# Reading an antibody interface, one mutation at a time

The target is the S1 motif domain of exoribonuclease 2 from Vibrio vulnificus: QTLFTGEIFDINRAGMRIRLLENGAAAFIPGSLIIDNKERIECNGDLGTVSIDKEVVYKLGDVLEVVLADVNQENRSLVAKPT

The starting binder is an antibody Fv: VH: EVQLQESGPSLVKPSQTLSLTCSVTGDSITSDTWSWIRKFPGNKLEYMGYISKKGNKYYHPSLKSRISITRDTSKNQYYLQLNSVTTEDTATYYCARFLLEYWGQGTSVTVSS VL: DIVLTQSPATLSVTPGDSVSLSCRASQSVFMAFHWYQQKSHESPRLLIKYVNFRVSGIPSRFSGSGSGTDFTLSINSVETEDFGMYFCQQEVGDDITFGGGTKLEIK

Modelled complex:
């Protein structure tokens, strides 16, 4: 799996969006691919944070290492997940 | 290839506990998150809950007082228990891997006296 | 709970027609939105995940679009094997719900 580096530019209730530093492409990171426990995770668009067990683990502007989980070649959309 | 198969009784009496087993082959149940979904007469689907790769559980709020999802990693099986059933629990029950790419065949359960 | 409302309830078409199925969410679900097919006597089958990501093995005549609260599943040139039920689903936060379904049937 190829590793990418993403910068978080949007956070909403469904997860976060990153821009890949290597190529400028946008990818969606769904909350379910951050952690598999829906009761422990909160993605807060008003605060620009993702929390696990009420502790902030990501915020707008953070950089993280990801792998691609899915690619839509027709519209060049990407889904990614943290390593 | 991942395969899932539901098993358990097809008839359960009101007030009893419904117990179903999902047998998984082609993947370890500790490698992913595993769900139970049911389909009522009239084609309505309800997501019931899951057990995650680490053993954490999510239960739909409407079922939270009556549902239990557990697993036996040595048998590569996970289980649904639904307590205090009524005729409104009559449905086809499915096991499925989370992101719901792989589903079992479904097992029909009737709750009746 | 986030309510998903699918329309129409039934869509009658002739093979070769192109169709669109609608699903509307009571609040924004962003991209946490998926489409399923269920044919008679079969289990549901994931078609499209995250609004527009076609699952491997799903024919290219299926496509998804939309954003926020309004989503569409398009089938270009319906084939006889496409008849059956179609469901939308969302997974925002700790909420997971399905729409009521659209039946695609032969005219």
């Amino acid at each position: 799996q190829t590793l990418f580096t993403g910068e978080i530019f949007d956070i909403n209730r469904a997860g976060m969006r990153i821009r890949l530093l290597e190529n400028g492409a946008a990818a969606f990171i769904p909350g379910s691919l951050i952690i598999d426990n829906k009761e422990r995770i909160e993605c807060n668009g008003d605060l620009g944070t993702v929390s696990i067990d009420k502790e902030v683990v990501y915020k707008l502007g953070d950089v993280l290492e990801v792998v691609l989980a899915d690619v839509n070649q027709e519209n060049r959309s990407l889904v990614a997940k943290p390593t | 290839e991942v395969q899932l198969q539901e098993s358990g009784p097809s008839l359960v009496k009101p007030s009893q506990t419904l117990s179903l087993t999902c047998s998984v082959t082609g993947d370890s149940i500790t490698s992913d998150t595993w769900s139970w979904i049911r389909k009522f007469p009239g084609n309505k689907l309800e997501y019931m809950g899951y057990i995650s790769k680490k053993g954490n559980k999510y239960y739909h709020p409407s079922l939270k007082s009556r549902i239990s999802i557990t697993r036996d990693t040595s048998k590569n099986q996970y289980y649904l228990q639904l307590n205090s059933v009524t005729t409104e629990d009559t449905a086809t029950y499915y096991c499925a891997r989370f992101l719901l790419e792989y589903w079992g065949q479904g097992t029909s359960v009737t709750v009746s006296s | 709970d986030i309510v998903l409302t699918q329309s129409p309830a039934t869509l009658s078409v002739t093979p070769g027609d192109s169709v669109s199925l609608s699903c509307r969410a009571s609040q924004s679900v962003f991209m946490a939105f998926h489409w399923y097919q269920q044919k008679s006597h079969e289990s549901p089958r994931l078609l499209i995940k995250y609004v527009n990501f076609r699952v491997s093995g799903i024919p290219s005549r299926f496509s998804g679009s939309g954003s926020g609260t309004d989503f569409t599943l398009s089938i270009n040139s319906v084939e006889t094997e496409d008849f059956g039920m179609y469901f939308c689903q969302q997974e925002v936060g700790d909420d997971i719900t399905f729409g009521g379904g659209t039946k695609l049937e032969i005219k």

Numbering runs sequentially along each chain rather than following an antibody scheme, and binder residues are labelled VH or VL. All structures and binding outcomes here are computational predictions, and none has been measured.

The site has three main parts: a loop around target N12, R13 and A14, a strand surface including target F28, D70 and V79, and a largely polar stretch from target S32 to E39. VL covers the first two, while VH and CDR-L3 share the third. Each mutant is made from the running best, initially the starting design, and compared with it.

## Along the polar stretch

VL E91Q probably impairs binding severely. VL E91 hydrogen-bonds through its backbone to target K38, whereas the mutant cannot be placed reliably on the target. Glutamine retains that backbone and a similar shape, so the loss of negative charge near the lysine is a plausible cause, though there are no dependable new contacts to confirm it.

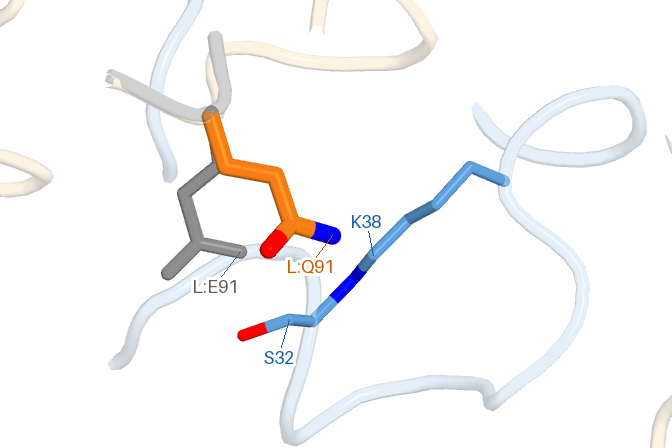
VL E91Q beside target S32 and K38, with the old side chain gray, the new one orange and target residues blue. Here and below, any dashes link polar atoms that lie close in one sampled model; a bond that most other predictions lack is treated as absent in the text.

Computed scoring places VH T33K above the running best. In CDR-H1, the threonine only grazes target D36, and the lysine has no consistent partner, so direct contacts do not explain the gain. Longer-range attraction to the acidic target D36 and E39 may contribute. The mutation is carried forward.

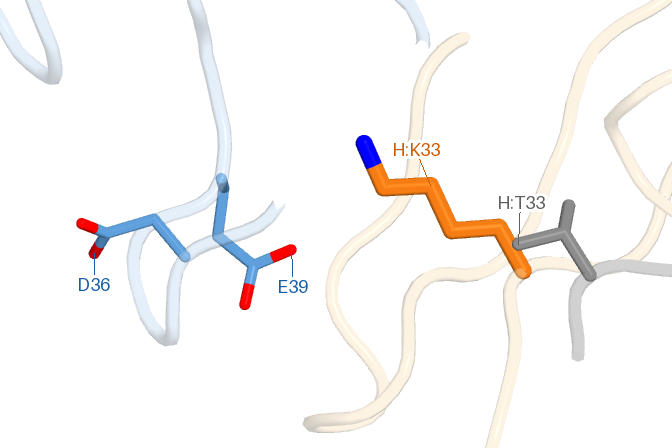
VH T33K with target D36 and E39.

## CDR-L2 and its framework neighbor

VL Y50I: a much worse binder, by prediction. Both side chains lie against target F28, P30 and V79. Elsewhere, VH K53 and K54 pick up contacts with target D36 and E39, while VL R54 loses its salt bridge to target E74. The likely lesson is that a branched aliphatic group can reach the same hydrophobic residues without fitting them as a broad ring does.

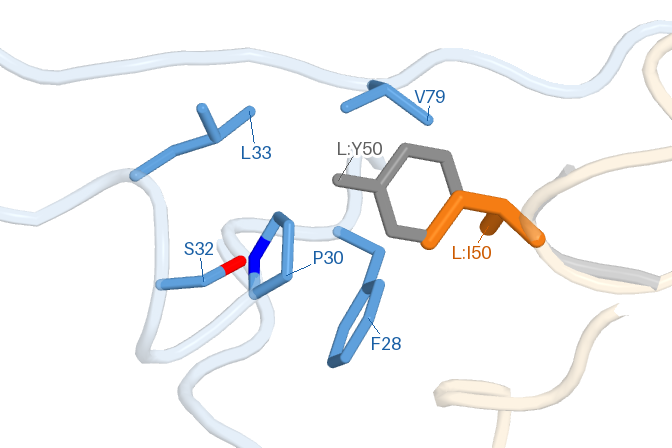
VL Y50I with target F28, P30, S32, L33 and V79.

With VL K49L in place, the binder is expected to hold the target far more loosely. This framework lysine forms a salt bridge with target D70, while leucine merely brushes target V71. VL F53 gains contact with target N75, but the backbone of VL N52 loses its hydrogen bond to target N72. The charge pair appears to anchor this region.

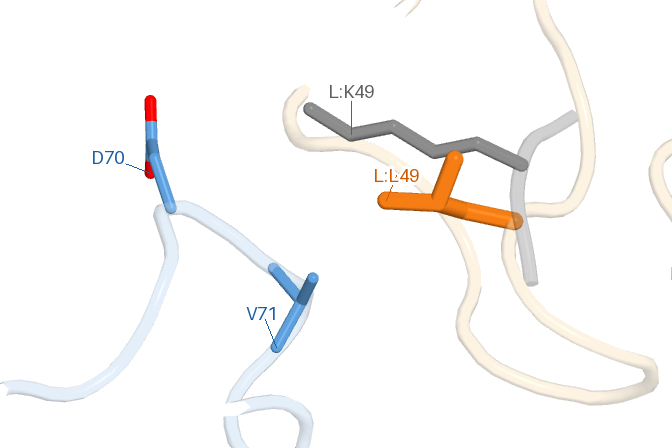
VL K49L beside target D70 and V71.

## The VH loops

The predicted binding of VH K33H falls far short of the running best. Histidine rests against target D36 and hydrogen-bonds to its backbone, where lysine has no lasting contact. Added contacts therefore need not mean improvement. Histidine is mostly neutral at physiological pH, which fits the idea that positive charge matters here.

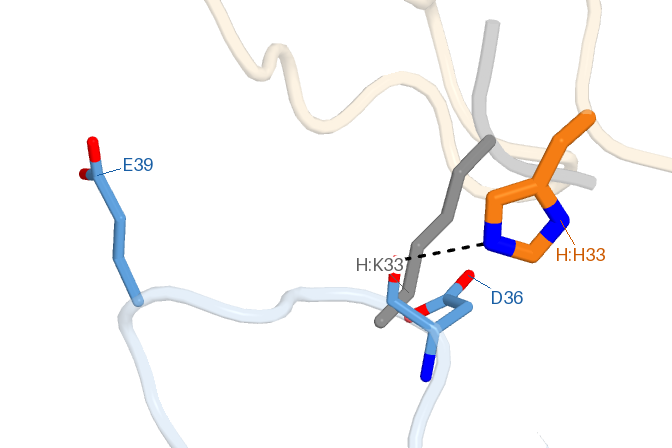
VH K33H with target D36 and E39.

For VH K53H, the computed verdict is an equivalent binder. The CDR-H2 lysine has no regular partner, and histidine settles against target K38. VH K54 also reaches target E39, and VL N52 adds a hydrogen bond to target N72. These contacts bring no evident net benefit, so VH K53 stays.

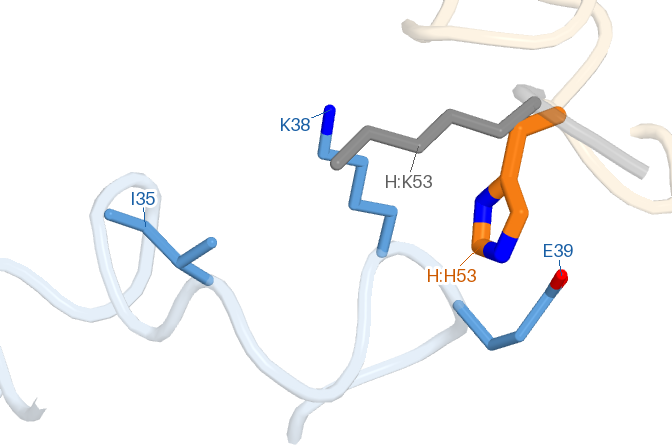
VH K53H near target I35, K38 and E39.

## CDR-L1 at target R13

VL Q27D is predicted to make little difference to binding. A hydrogen bond to target R13 becomes a salt bridge, while VH K53 gains contact with target D36 and VL N52 a hydrogen bond to target N72. Charged groups pay a price for shedding water, which may cancel the added attraction. VL Q27 remains.

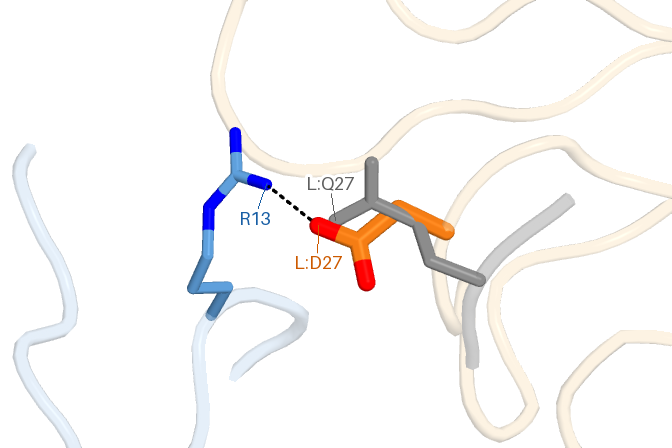
VL Q27D beside target R13.

## CDR-L2 across the strands

Scoring of the modelled VL F53R mutant puts it far below the running best. Phenylalanine spreads across target D70, V71, N72, S77, L78 and V79. Arginine still lies against target D70, S77 and V79, hydrogen-bonds to the backbones of the first two and forms a salt bridge with D70. Those polar bonds apparently cannot replace the ring's broad coverage.

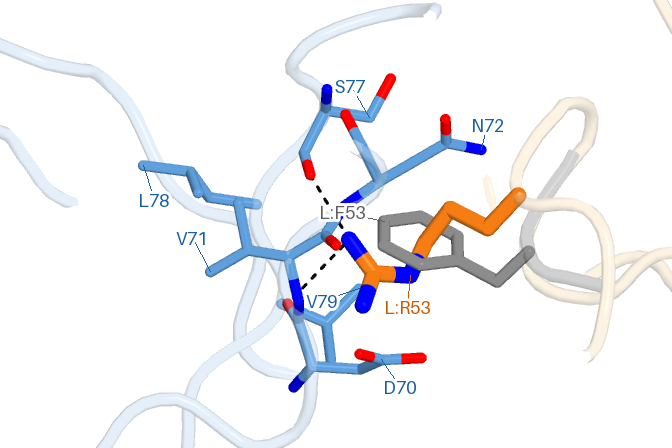
VL F53R with target D70 to N72 and S77 to V79.

VL F53V: a worse predicted binder. Of the surface that phenylalanine covers, valine reaches only target D70. Hydrophobic character alone seems insufficient, and both replacements point to a need for a large, flat side chain.

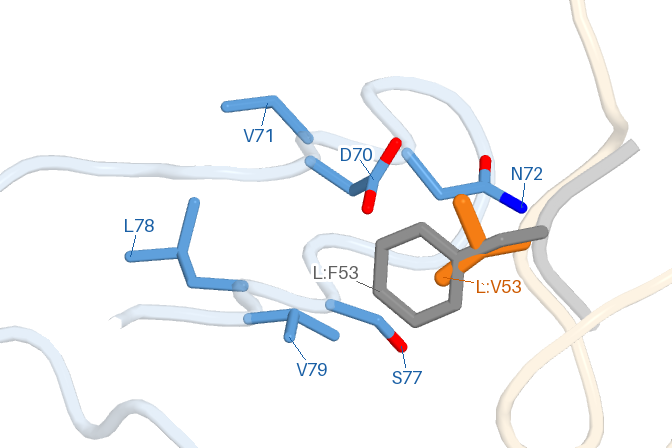
VL F53V with target D70 to N72 and S77 to V79.

## CDR-L3 and CDR-L1 around the target loop

Once VL G93N is introduced, the modelled binder holds the target about as before. In the running best, glycine just skims target R13. Asparagine makes a backbone-to-backbone hydrogen bond with it, bonds through its own backbone to target R40 and bonds to the backbone of target C43. VH K53 and VL N52 also gain contacts with target D36 and N72, respectively. The cost of burying polar groups may offset all this, and glycine is retained.

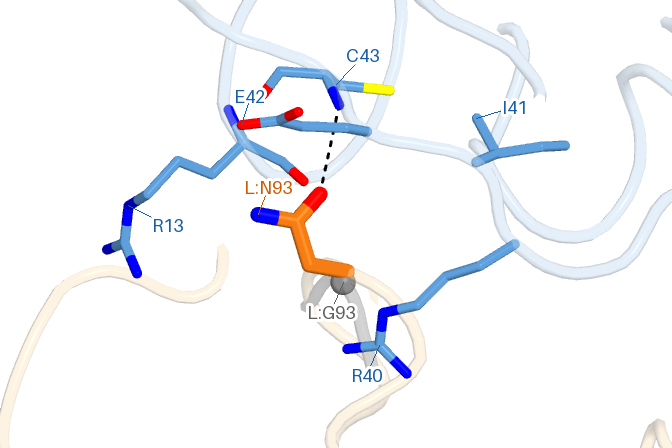
VL G93N with target R13 and R40 to C43.

In predicted binding, VL V29I outperforms the running best. Valine lightly touches target A14, and isoleucine lightly touches both N12 and A14. More changes nearby: VL S28 gains backbone and side-chain hydrogen bonds to target N12, and VL D1 forms a salt bridge with target R13. The extra carbon may act indirectly, settling CDR-L1 so that its neighbors engage. This mutant becomes the running best.

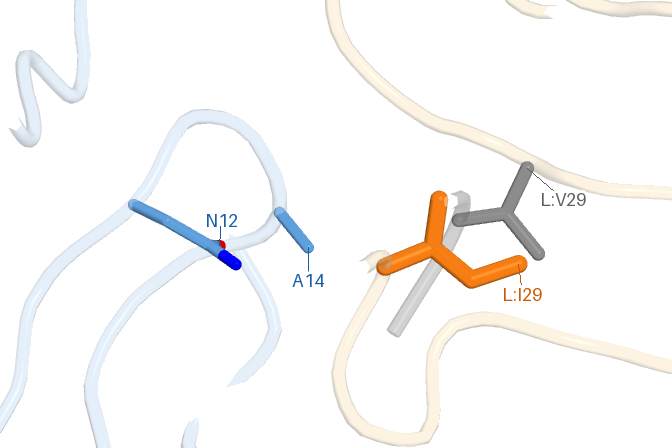
VL V29I beside target N12 and A14.

The computed verdict on VL A32F is a severely impaired binder. Alanine sits against target F28, while the mutant yields no trustworthy arrangement of the complex. A phenyl ring probably needs more room than this spot offers.

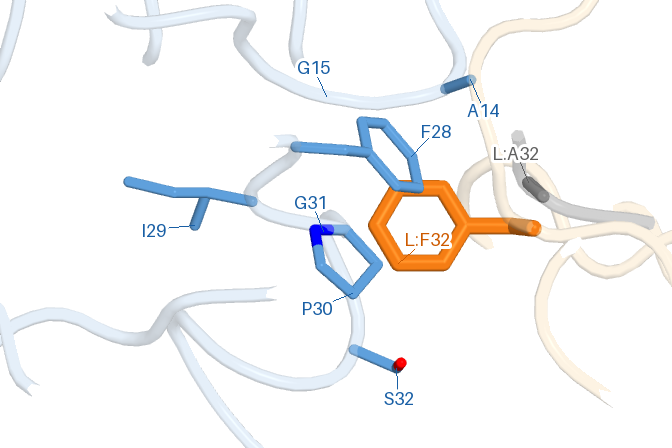
VL A32F, overlaid on the earlier design's pose, with target A14, G15 and F28 to S32.

## CDR-H1 at target D36

VH K33S is expected to impair binding. In the current running best, lysine rests against target D36. Serine hardly reaches it, although VH Y50 gains a hydrogen bond to that residue's backbone. Threonine, histidine and serine all trail lysine, suggesting a preference for a long, positive side chain.

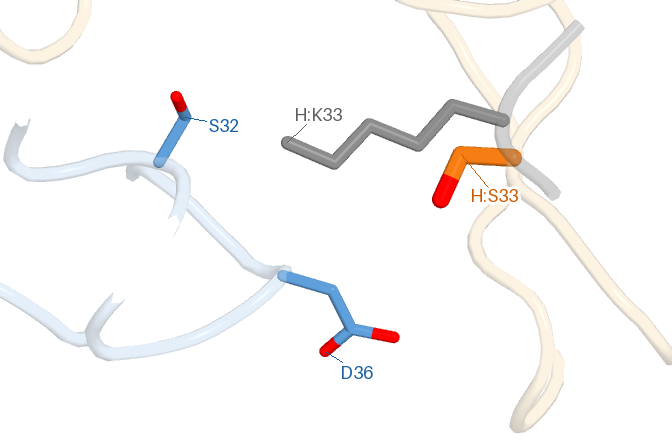
VH K33S with target S32 and D36.

## CDR-L3 between the loop and the polar stretch

Computed scoring ranks VL V92A above the running best. Valine contacts target R13 and A14, while alanine keeps only A14. VL D94 now forms a salt bridge with target R13, though VH Y50 no longer leans on target K38. Trimming the side chain plausibly gives the arginine room to meet an acidic partner. The mutation is kept.

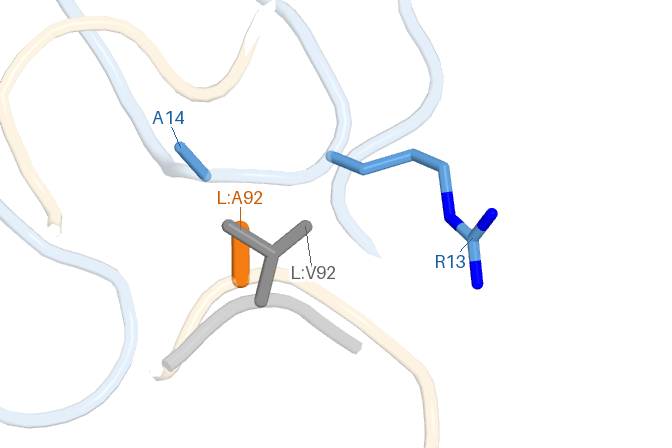
VL V92A beside target R13 and A14.

The modelled binding of VL E91W underperforms the running best. Glutamate here hydrogen-bonds to target S32 and, through its backbone, to target K38, whereas tryptophan simply lies against S32. VH Y50 and Y58 lose contacts with target K38, and VH K33 leaves target D36. New bonds from VH K33 and K53 to the target backbone, and contact between VL A92 and target R13, apparently do not compensate. Like glutamine, tryptophan removes a charge that may help organize this region.

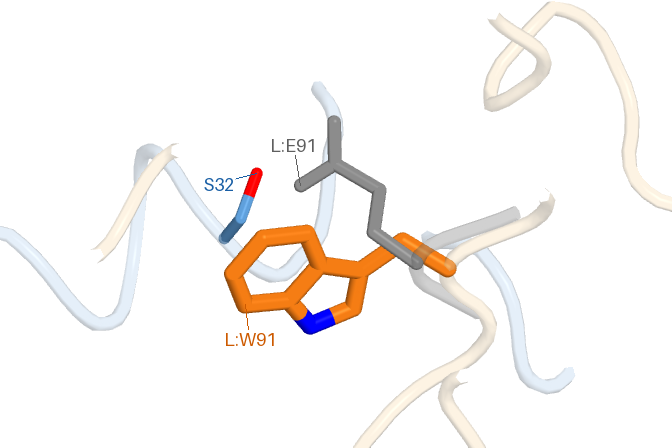
VL E91W beside target S32.

## CDR-L1 against target F28

With VL A32T, the binder is predicted to grip the target much more loosely. Threonine keeps alanine's contact with target F28 and adds target A14, and VL R54 gains a salt bridge to target E74. However, VL S28 loses its hydrogen bonds to target N12, and VL D1 its salt bridge to target R13. Together with the phenylalanine mutant, this suggests that even modest extra bulk disturbs the seating of CDR-L1.

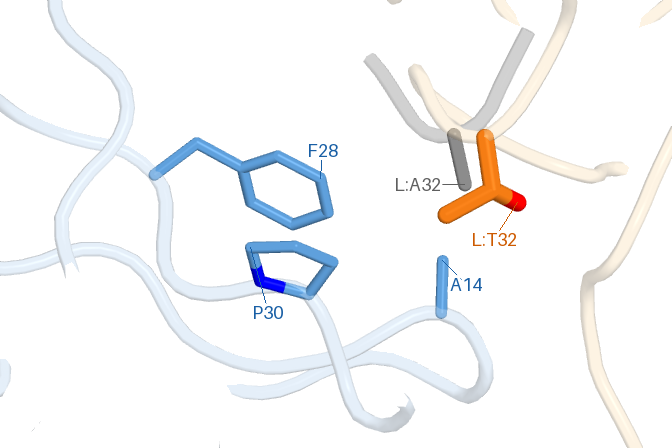
VL A32T with target A14, F28 and P30.

## The interface as a whole

The overall best design carries VH T33K, VL V29I and VL V92A, and is predicted to bind far better than the start: VH: EVQLQESGPSLVKPSQTLSLTCSVTGDSITSDKWSWIRKFPGNKLEYMGYISKKGNKYYHPSLKSRISITRDTSKNQYYLQLNSVTTEDTATYYCARFLLEYWGQGTSVTVSS VL: DIVLTQSPATLSVTPGDSVSLSCRASQSIFMAFHWYQQKSHESPRLLIKYVNFRVSGIPSRFSGSGSGTDFTLSINSVETEDFGMYFCQQEAGDDITFGGGTKLEIK

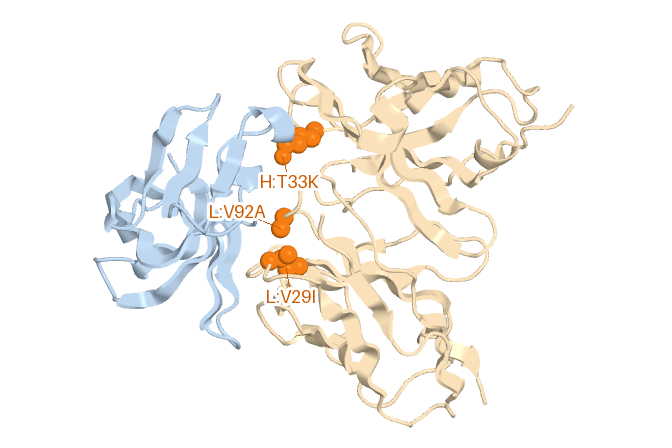
The final complex, with the target pale blue, the binder pale orange and the side chains that differ from the start as orange spheres.

On the target's strands, the predictions favor aromatic rings at VL 50 and VL 53, with lysine at VL 49 to pair with target D70. Along the polar stretch, they favor lysine at VH 33 near target D36 and glutamate at VL 91 near target S32 and K38.

Around the target loop, fit seems to matter most. Isoleucine at VL 29 and alanine at VL 32 and VL 92 appear to let VL S28 bond to target N12, and VL D1 and D94 pair with target R13. VH 53, VL 27 and VL 93 tolerate the replacements tried, without benefit.

The predictions argue against enlarging VL 32, replacing the CDR-L2 rings with aliphatic or charged groups, and removing the charges at VH 33, VL 49 or VL 91, even when a replacement offers a new hydrogen bond.